The starting design is a 121-residue nanobody against RelE from Bacteroidota, the mRNA-cleaving toxin of the RelBE toxin-antitoxin system. Nothing here is measured in a lab: structures and outcomes alike are computer predictions. Residues are numbered sequentially along each chain, not by an antibody scheme.

Target: MSFEIFTIPPFDKQLKALSKMYSSIKRDYDELLTELETDPLIGVAIGNQCRKLRMKISSKNKGKSGGGRVIAYVAISKNSVYLLAIYDKSEKETVSEKEISALLKFIED

Starting design: QVQLQESGGGLVQPGGSLRLSCAASGRISDNYNGSWFRQAPGKEREFVAVARGFLGSTFYADSVQGRFTVSRDDAKNTVYLQMNSLKPEDTAVYYCAIRQYVPGNGIDDYWGQGTQVTVSS

All three CDRs meet the target. In CDR1, N31 hydrogen-bonds to target T7 and D12, and N33 to target E4 and the backbone of I5. CDR2 lies against the target's helices: binder F54 meets K16, L55 meets L15, S57 hydrogen-bonds to D30, and R52 and F59 both reach E37. In CDR3, R99 forms a salt bridge with target E4, while Y101 and I107 cover a hydrophobic patch around target F6, Y82 and F106.

The first round pairs S57→K in CDR2 with I107→N in CDR3. The serine hydrogen-bonds to target D30, and the isoleucine rests on target F6 and Y82. Following these substitutions, the complex is predicted to be far less stable, and both are dropped. The variant has no reliable placement on the target. Lysine may be too long for its space, or asparagine too polar for two aromatic neighbours, but the effects cannot be separated.

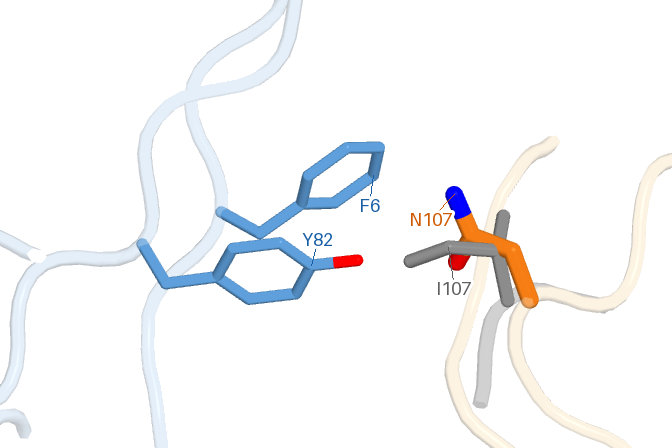
Binder I107→N overlaid on the parent pose by target F6 and Y82, with the old side chain gray, the new one orange and target residues blue. Here and below, any dashes link polar atoms that lie close in one sampled model; the text follows the consensus of the predictions, so the two can differ.

Next comes Q100→Y, at a CDR3 position with no consistent hold on the target. It is expected to raise affinity greatly, and the variant becomes the parent sequence. The tyrosine only grazes target F6, but in CDR2, F54 gains contact with target L15 and L55 with target Y29. So slight a direct contact hardly explains the gain; the ring may steady CDR3 and help the whole binder seat.

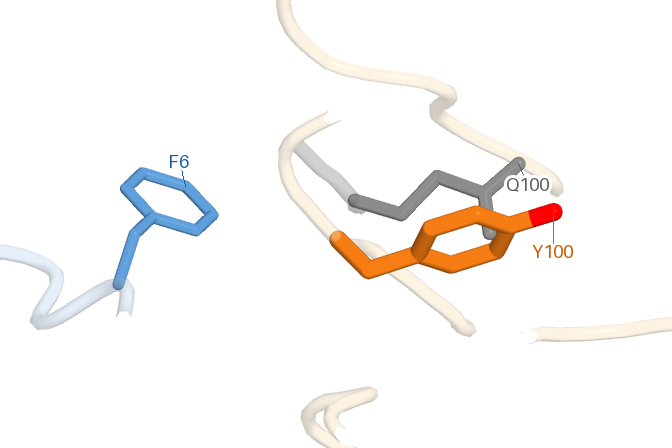
Binder Q100→Y with target F6.

N105→L changes another CDR3 residue that makes no lasting target contact. In predicted binding, the advantage goes to the parent sequence, which stays. Leucine finds no partner either, so the contacts do not explain the loss. Asparagine may simply suit this glycine-flanked turn better.

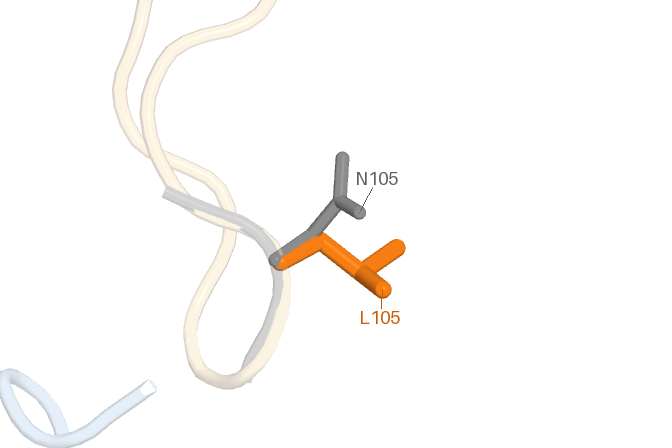
Binder N105→L, with no target residue near enough to draw.

N31→D alters the CDR1 amide that hydrogen-bonds to the backbone of target T7. The variant is thought to be far less able to bind and is set aside. It cannot be docked with any certainty. Aspartate keeps the shape of asparagine but loses its hydrogen-bond donor, and probably brings a negative charge too close to target D12.

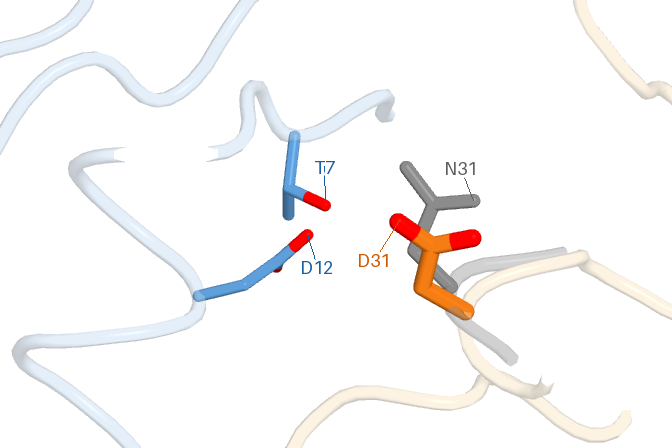
Binder N31→D overlaid on the parent pose, with target T7 and D12.

Y101→H replaces a CDR3 tyrosine that touches target F6, I8, Y82, F106 and I107 and hydrogen-bonds to the backbone of the last two. The modelled complex is much less stable, so the tyrosine remains. Histidine holds only target Y82, I107 and the bond to F106, and binder P103 comes away from target P9 and F106. New contacts from binder F54 and G104 do not compensate. A more polar ring probably suits this hydrophobic patch poorly.

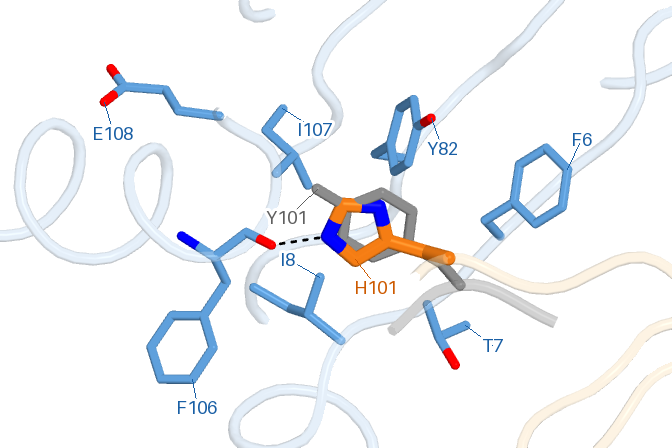
Binder Y101→H among target F6, I8, Y82, F106 and I107.

Y101→W puts a larger ring among those same target residues. It is expected to lower affinity sharply and is not kept. Tryptophan touches target I8, P9, F106 and I107 but leaves F6 and Y82. Binder P103 again loses its contacts, and S57 its hydrogen bond to target D30. The indole seems too bulky to fit without displacing the neighbouring loop.

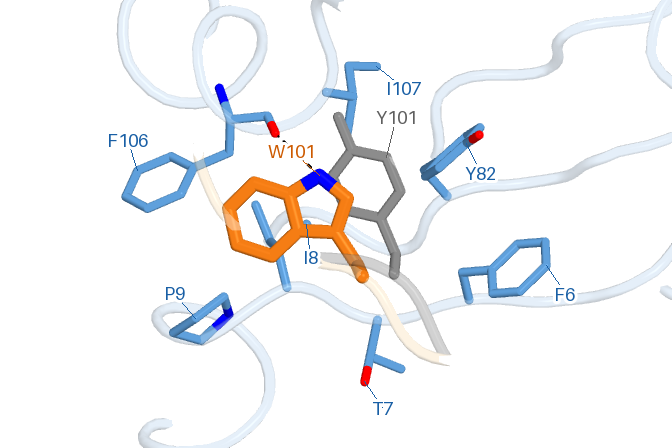
Binder Y101→W among target F6, I8, P9, Y82, F106 and I107.

The following round tries P103→L, where the CDR3 proline sits against target P9 and F106. Predicted binding strongly favors the parent sequence, which is retained. Leucine reaches only F106, while binder Y101 slips off target F6 and Y82. Proline likely supplies both a compact surface and a backbone constraint that positions its neighbours.

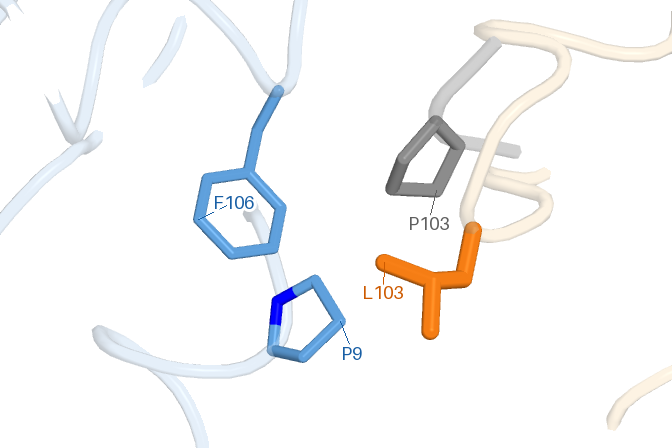
Binder P103→L with target P9 and F106.

In CDR2, F54→I replaces a ring lying on target L15 and K16. This variant is thought to be better able to bind, and it becomes the parent sequence. Isoleucine keeps both contacts and adds target D12, and binder R52 now reaches target L33, although binder L55 leaves target Y29 and Y101 loses one hydrogen bond. A compact branched side chain may fit this helix face more closely than a flat ring.

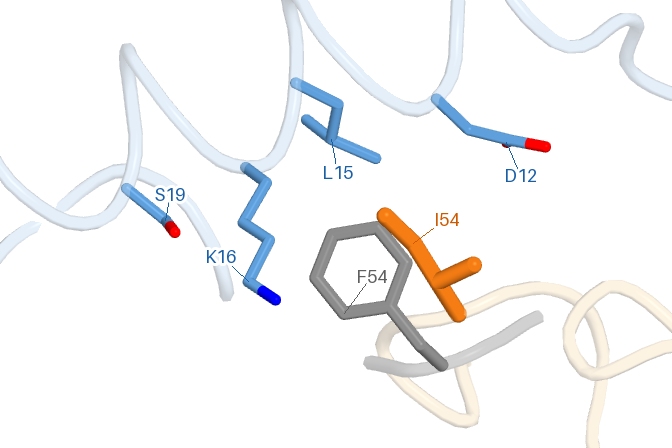
Binder F54→I with target D12, L15, K16 and S19.

N31→Y returns to the CDR1 asparagine, now hydrogen-bonded to both the side chain and backbone of target T7. The predicted complex is far less stable, and the substitution is discarded. Tyrosine leans on target D12 but makes neither bond, and binder Y101 loses target F6. As with aspartate, the likely problem is the loss of a short, neutral amide that matches T7.

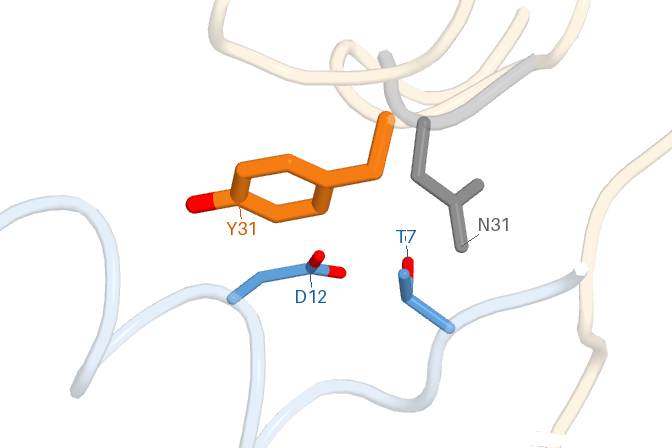
Binder N31→Y with target T7 and D12.

D109→T changes a residue near the end of CDR3 that has no regular target partner. It is expected to reduce affinity substantially, so the aspartate stays. Threonine makes no steady contact either, yet the interface rearranges: binder R52, L55 and Y101 each lose a contact while others form. The cause is unclear, though the aspartate may support the loop's shape from within the binder.

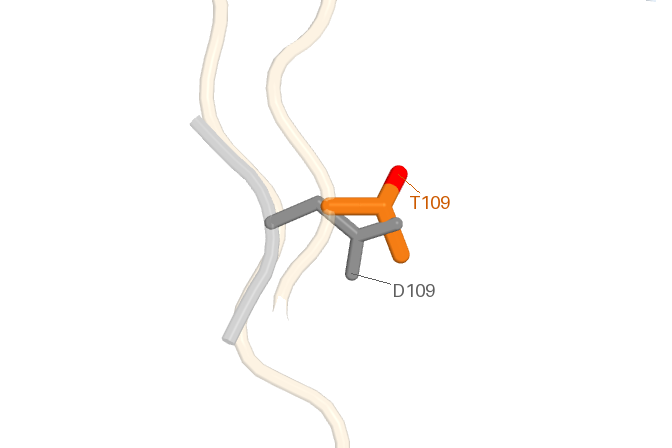
Binder D109→T, with no target residue close enough to show.

One round combines N31→R, at the CDR1 amide bonded to target T7, with F59→E, at a CDR2 ring resting on target T34 and E37. The parent sequence has a large advantage in predicted binding and is kept. No dependable arrangement of the complex emerges. Arginine probably cannot reproduce the bonds to T7, and glutamate may repel target E37, but neither can be blamed alone.

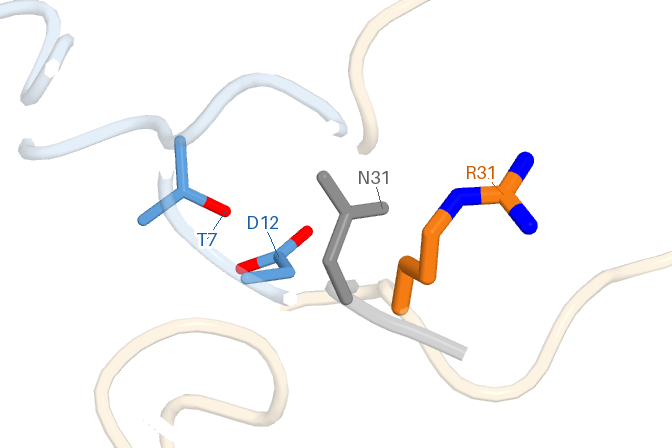
Binder N31→R overlaid on the parent pose, with target T7 and D12.

S57→T adds a methyl group to the CDR2 serine that hydrogen-bonds to target D30. The variant is thought to be about as able to bind, and the parent sequence is unchanged. Threonine gives up the bond and instead nestles against target K26, Y29 and D30, while binder R52 loses target I5. The added packing seems roughly to offset what is lost.

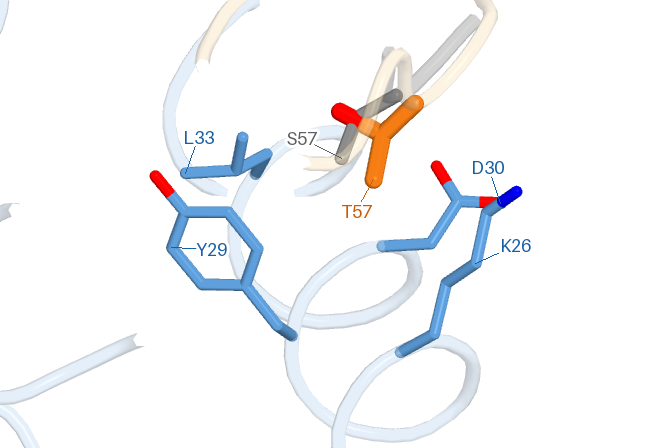
Binder S57→T with target K26, Y29, D30 and L33.

I107→V shortens the CDR3 side chain that rests on target F6. Following this substitution, the modelled complex is more stable, and the variant takes over as the parent sequence. Valine still touches F6. Elsewhere, binder R52 loses target L33 but gains a salt bridge with E4, binder L55 regains target Y29, and binder Y101 recovers its bond to the backbone of target I107. Trimming one carbon may let the binder settle closer while keeping the site nonpolar.

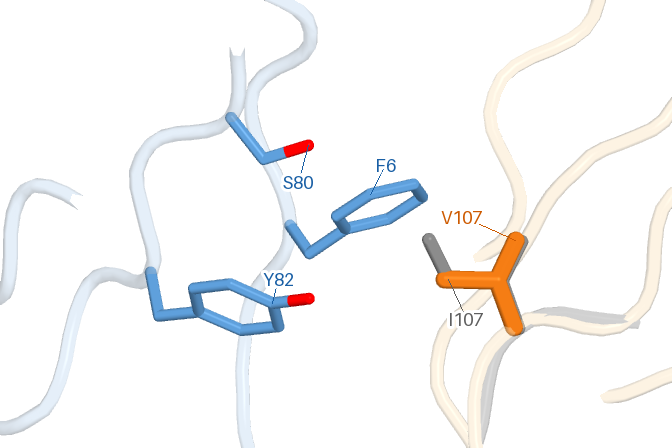
Binder I107→V with target F6, S80 and Y82.

Y100→W enlarges the CDR3 ring that brushes target F6. It is expected to leave affinity essentially intact, and the tyrosine is retained. Tryptophan likewise only skims F6; binder F59 gains target T34 and L55 loses target Y29. Either ring seems to serve, consistent with a mostly indirect role.

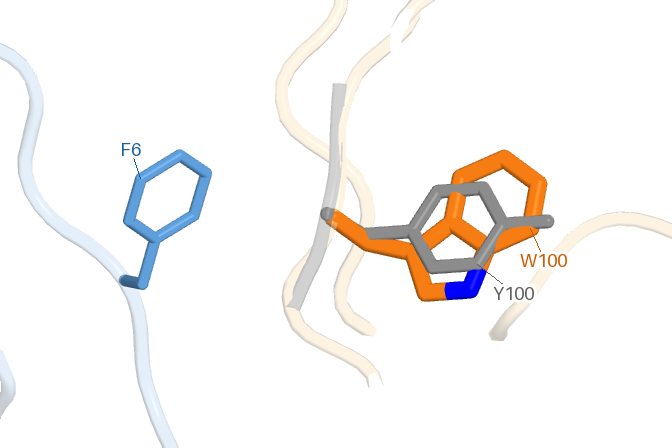
Binder Y100→W with target F6.

L55→I changes a CDR2 leucine that touches target L15, K26 and Y29 and whose backbone hydrogen-bonds to K26. The predicted advantage in binding lies with the parent sequence, which stands. Isoleucine keeps all three neighbours but loses the hydrogen bond, and binder R52 loses its salt bridge with target E4. Branching next to the backbone may shift the loop unfavorably.

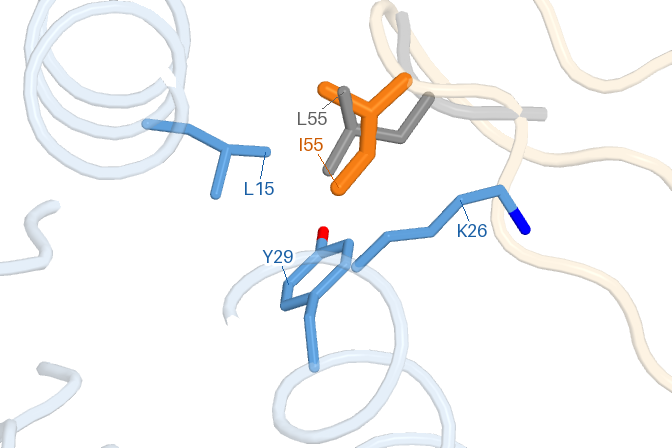
Binder L55→I with target L15, K26 and Y29.

R99→Y replaces the CDR3 arginine that pairs with target E4 and lies against target F6. The variant is thought to be much less able to bind and is not adopted. Tyrosine still touches both and hydrogen-bonds to E4, but the binder moves on the target. A neutral hydrogen bond apparently cannot anchor it as the salt bridge does.

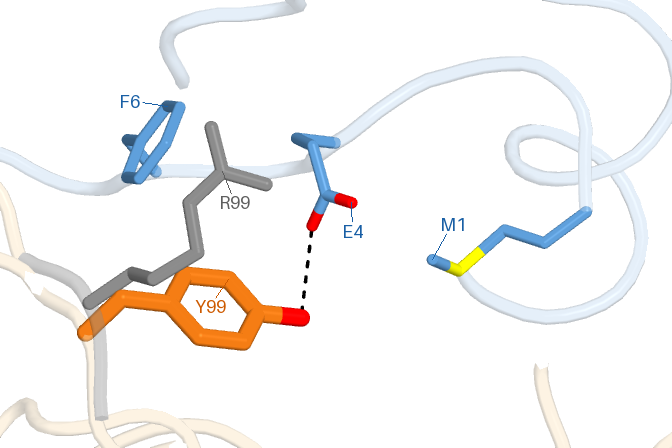
Binder R99→Y with target M1, E4 and F6.

Another round joins S57→I in CDR2 with Y101→V in CDR3. The serine bonds to target D30; the tyrosine touches target F6, Y82 and I107 and bonds to the backbone of F106 and I107. With both substitutions, the predicted complex is more stable, and this becomes the parent sequence. Isoleucine spans target K26, Y29, D30 and L33, while binder L55 loses Y29 and its bond to K26. Valine keeps target F6 and Y82, and binder G104 and N105 form backbone-to-backbone hydrogen bonds with target F106 and E108, respectively. Broader helix packing and a closer approach of CDR3 may both help, but neither substitution is tested alone.

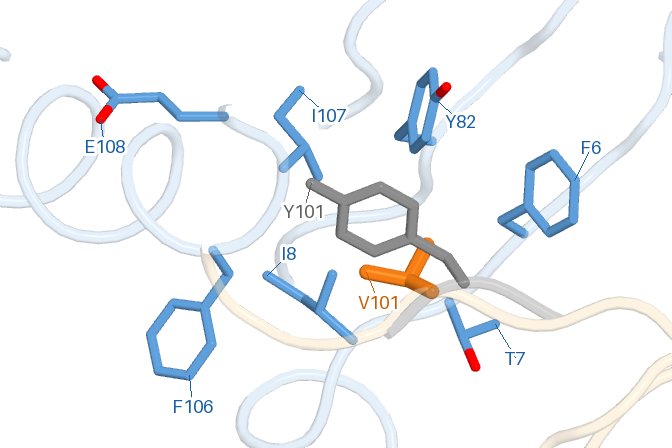
Binder Y101→V among target F6, I8, Y82, F106, I107 and E108.

G106→L adds a side chain to a CDR3 glycine whose backbone bonds to that of target E108. It is expected to lower affinity, so the glycine stays. Leucine makes no persistent contact, binder N105 also loses its bond to E108, and binder P103 leaves target P9. Glycine probably permits the backbone shape needed to follow the target's C-terminal tail.

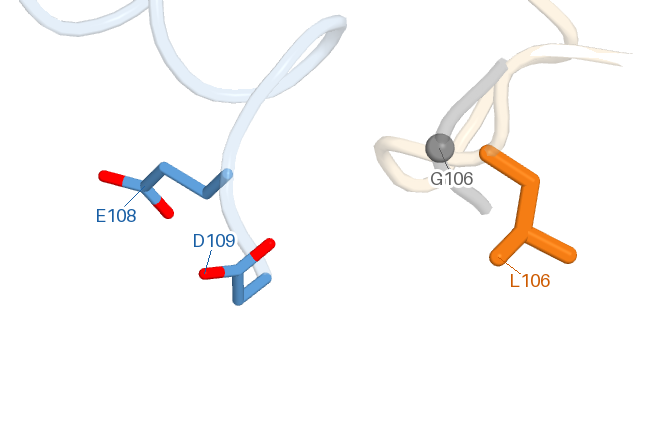
Binder G106→L with target E108 and D109.

L55→N puts an amide in place of the CDR2 leucine lying on target L15 and K26. Predicted binding favors the parent sequence by a wide margin, and the leucine remains. Asparagine makes only glancing contact with either, and neighbouring binder I54 loses target L15 and K16. Together with the isoleucine result, this suggests that both leucine's hydrophobicity and its shape matter.

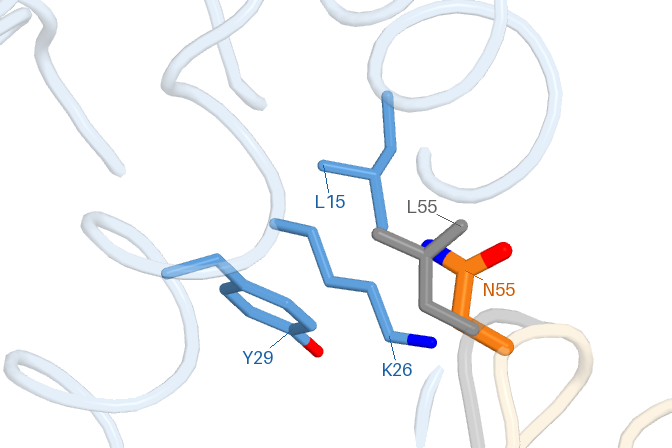
Binder L55→N with target L15, K26 and Y29.

The best design overall carries F54→I, S57→I, Q100→Y, Y101→V and I107→V. Its interface is modelled with confidence, and its predicted binding is far better than that of the starting design.

Final design: QVQLQESGGGLVQPGGSLRLSCAASGRISDNYNGSWFRQAPGKEREFVAVARGILGITFYADSVQGRFTVSRDDAKNTVYLQMNSLKPEDTAVYYCAIRYVVPGNGVDDYWGQGTQVTVSS

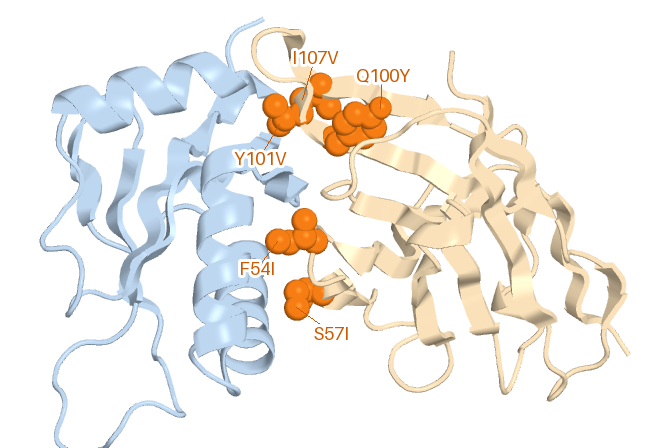
The final complex, with the target pale blue, the binder pale orange and side chains that differ from the start as orange spheres.

Against this target, the predictions favor precise polar anchors along the N-terminal strand: asparagine at binder position 31 for target T7 and D12, and arginine at 99 for target E4. Binder N33 and R52 also engage E4, though neither is varied. On the helices, they favor aliphatic side chains, with isoleucine at binder 54 and leucine at 55 around target L15, K16 and K26. Isoleucine at 57 covers target Y29 and L33, but is supported only in combination with valine at 101.

Over target F6 and Y82, the favored CDR3 has valines at 101 and 107, backed by an aromatic ring at 100. Binder P103 covers target P9 and F106, and G106 helps the backbone pair with the target's tail. The predictions argue against charge or bulk at binder 31, losing the positive charge at 99, asparagine or isoleucine at 55, histidine or tryptophan at 101, and leucine at 103, 105 or 106. They also favor keeping binder D109, which matters even without a steady contact of its own.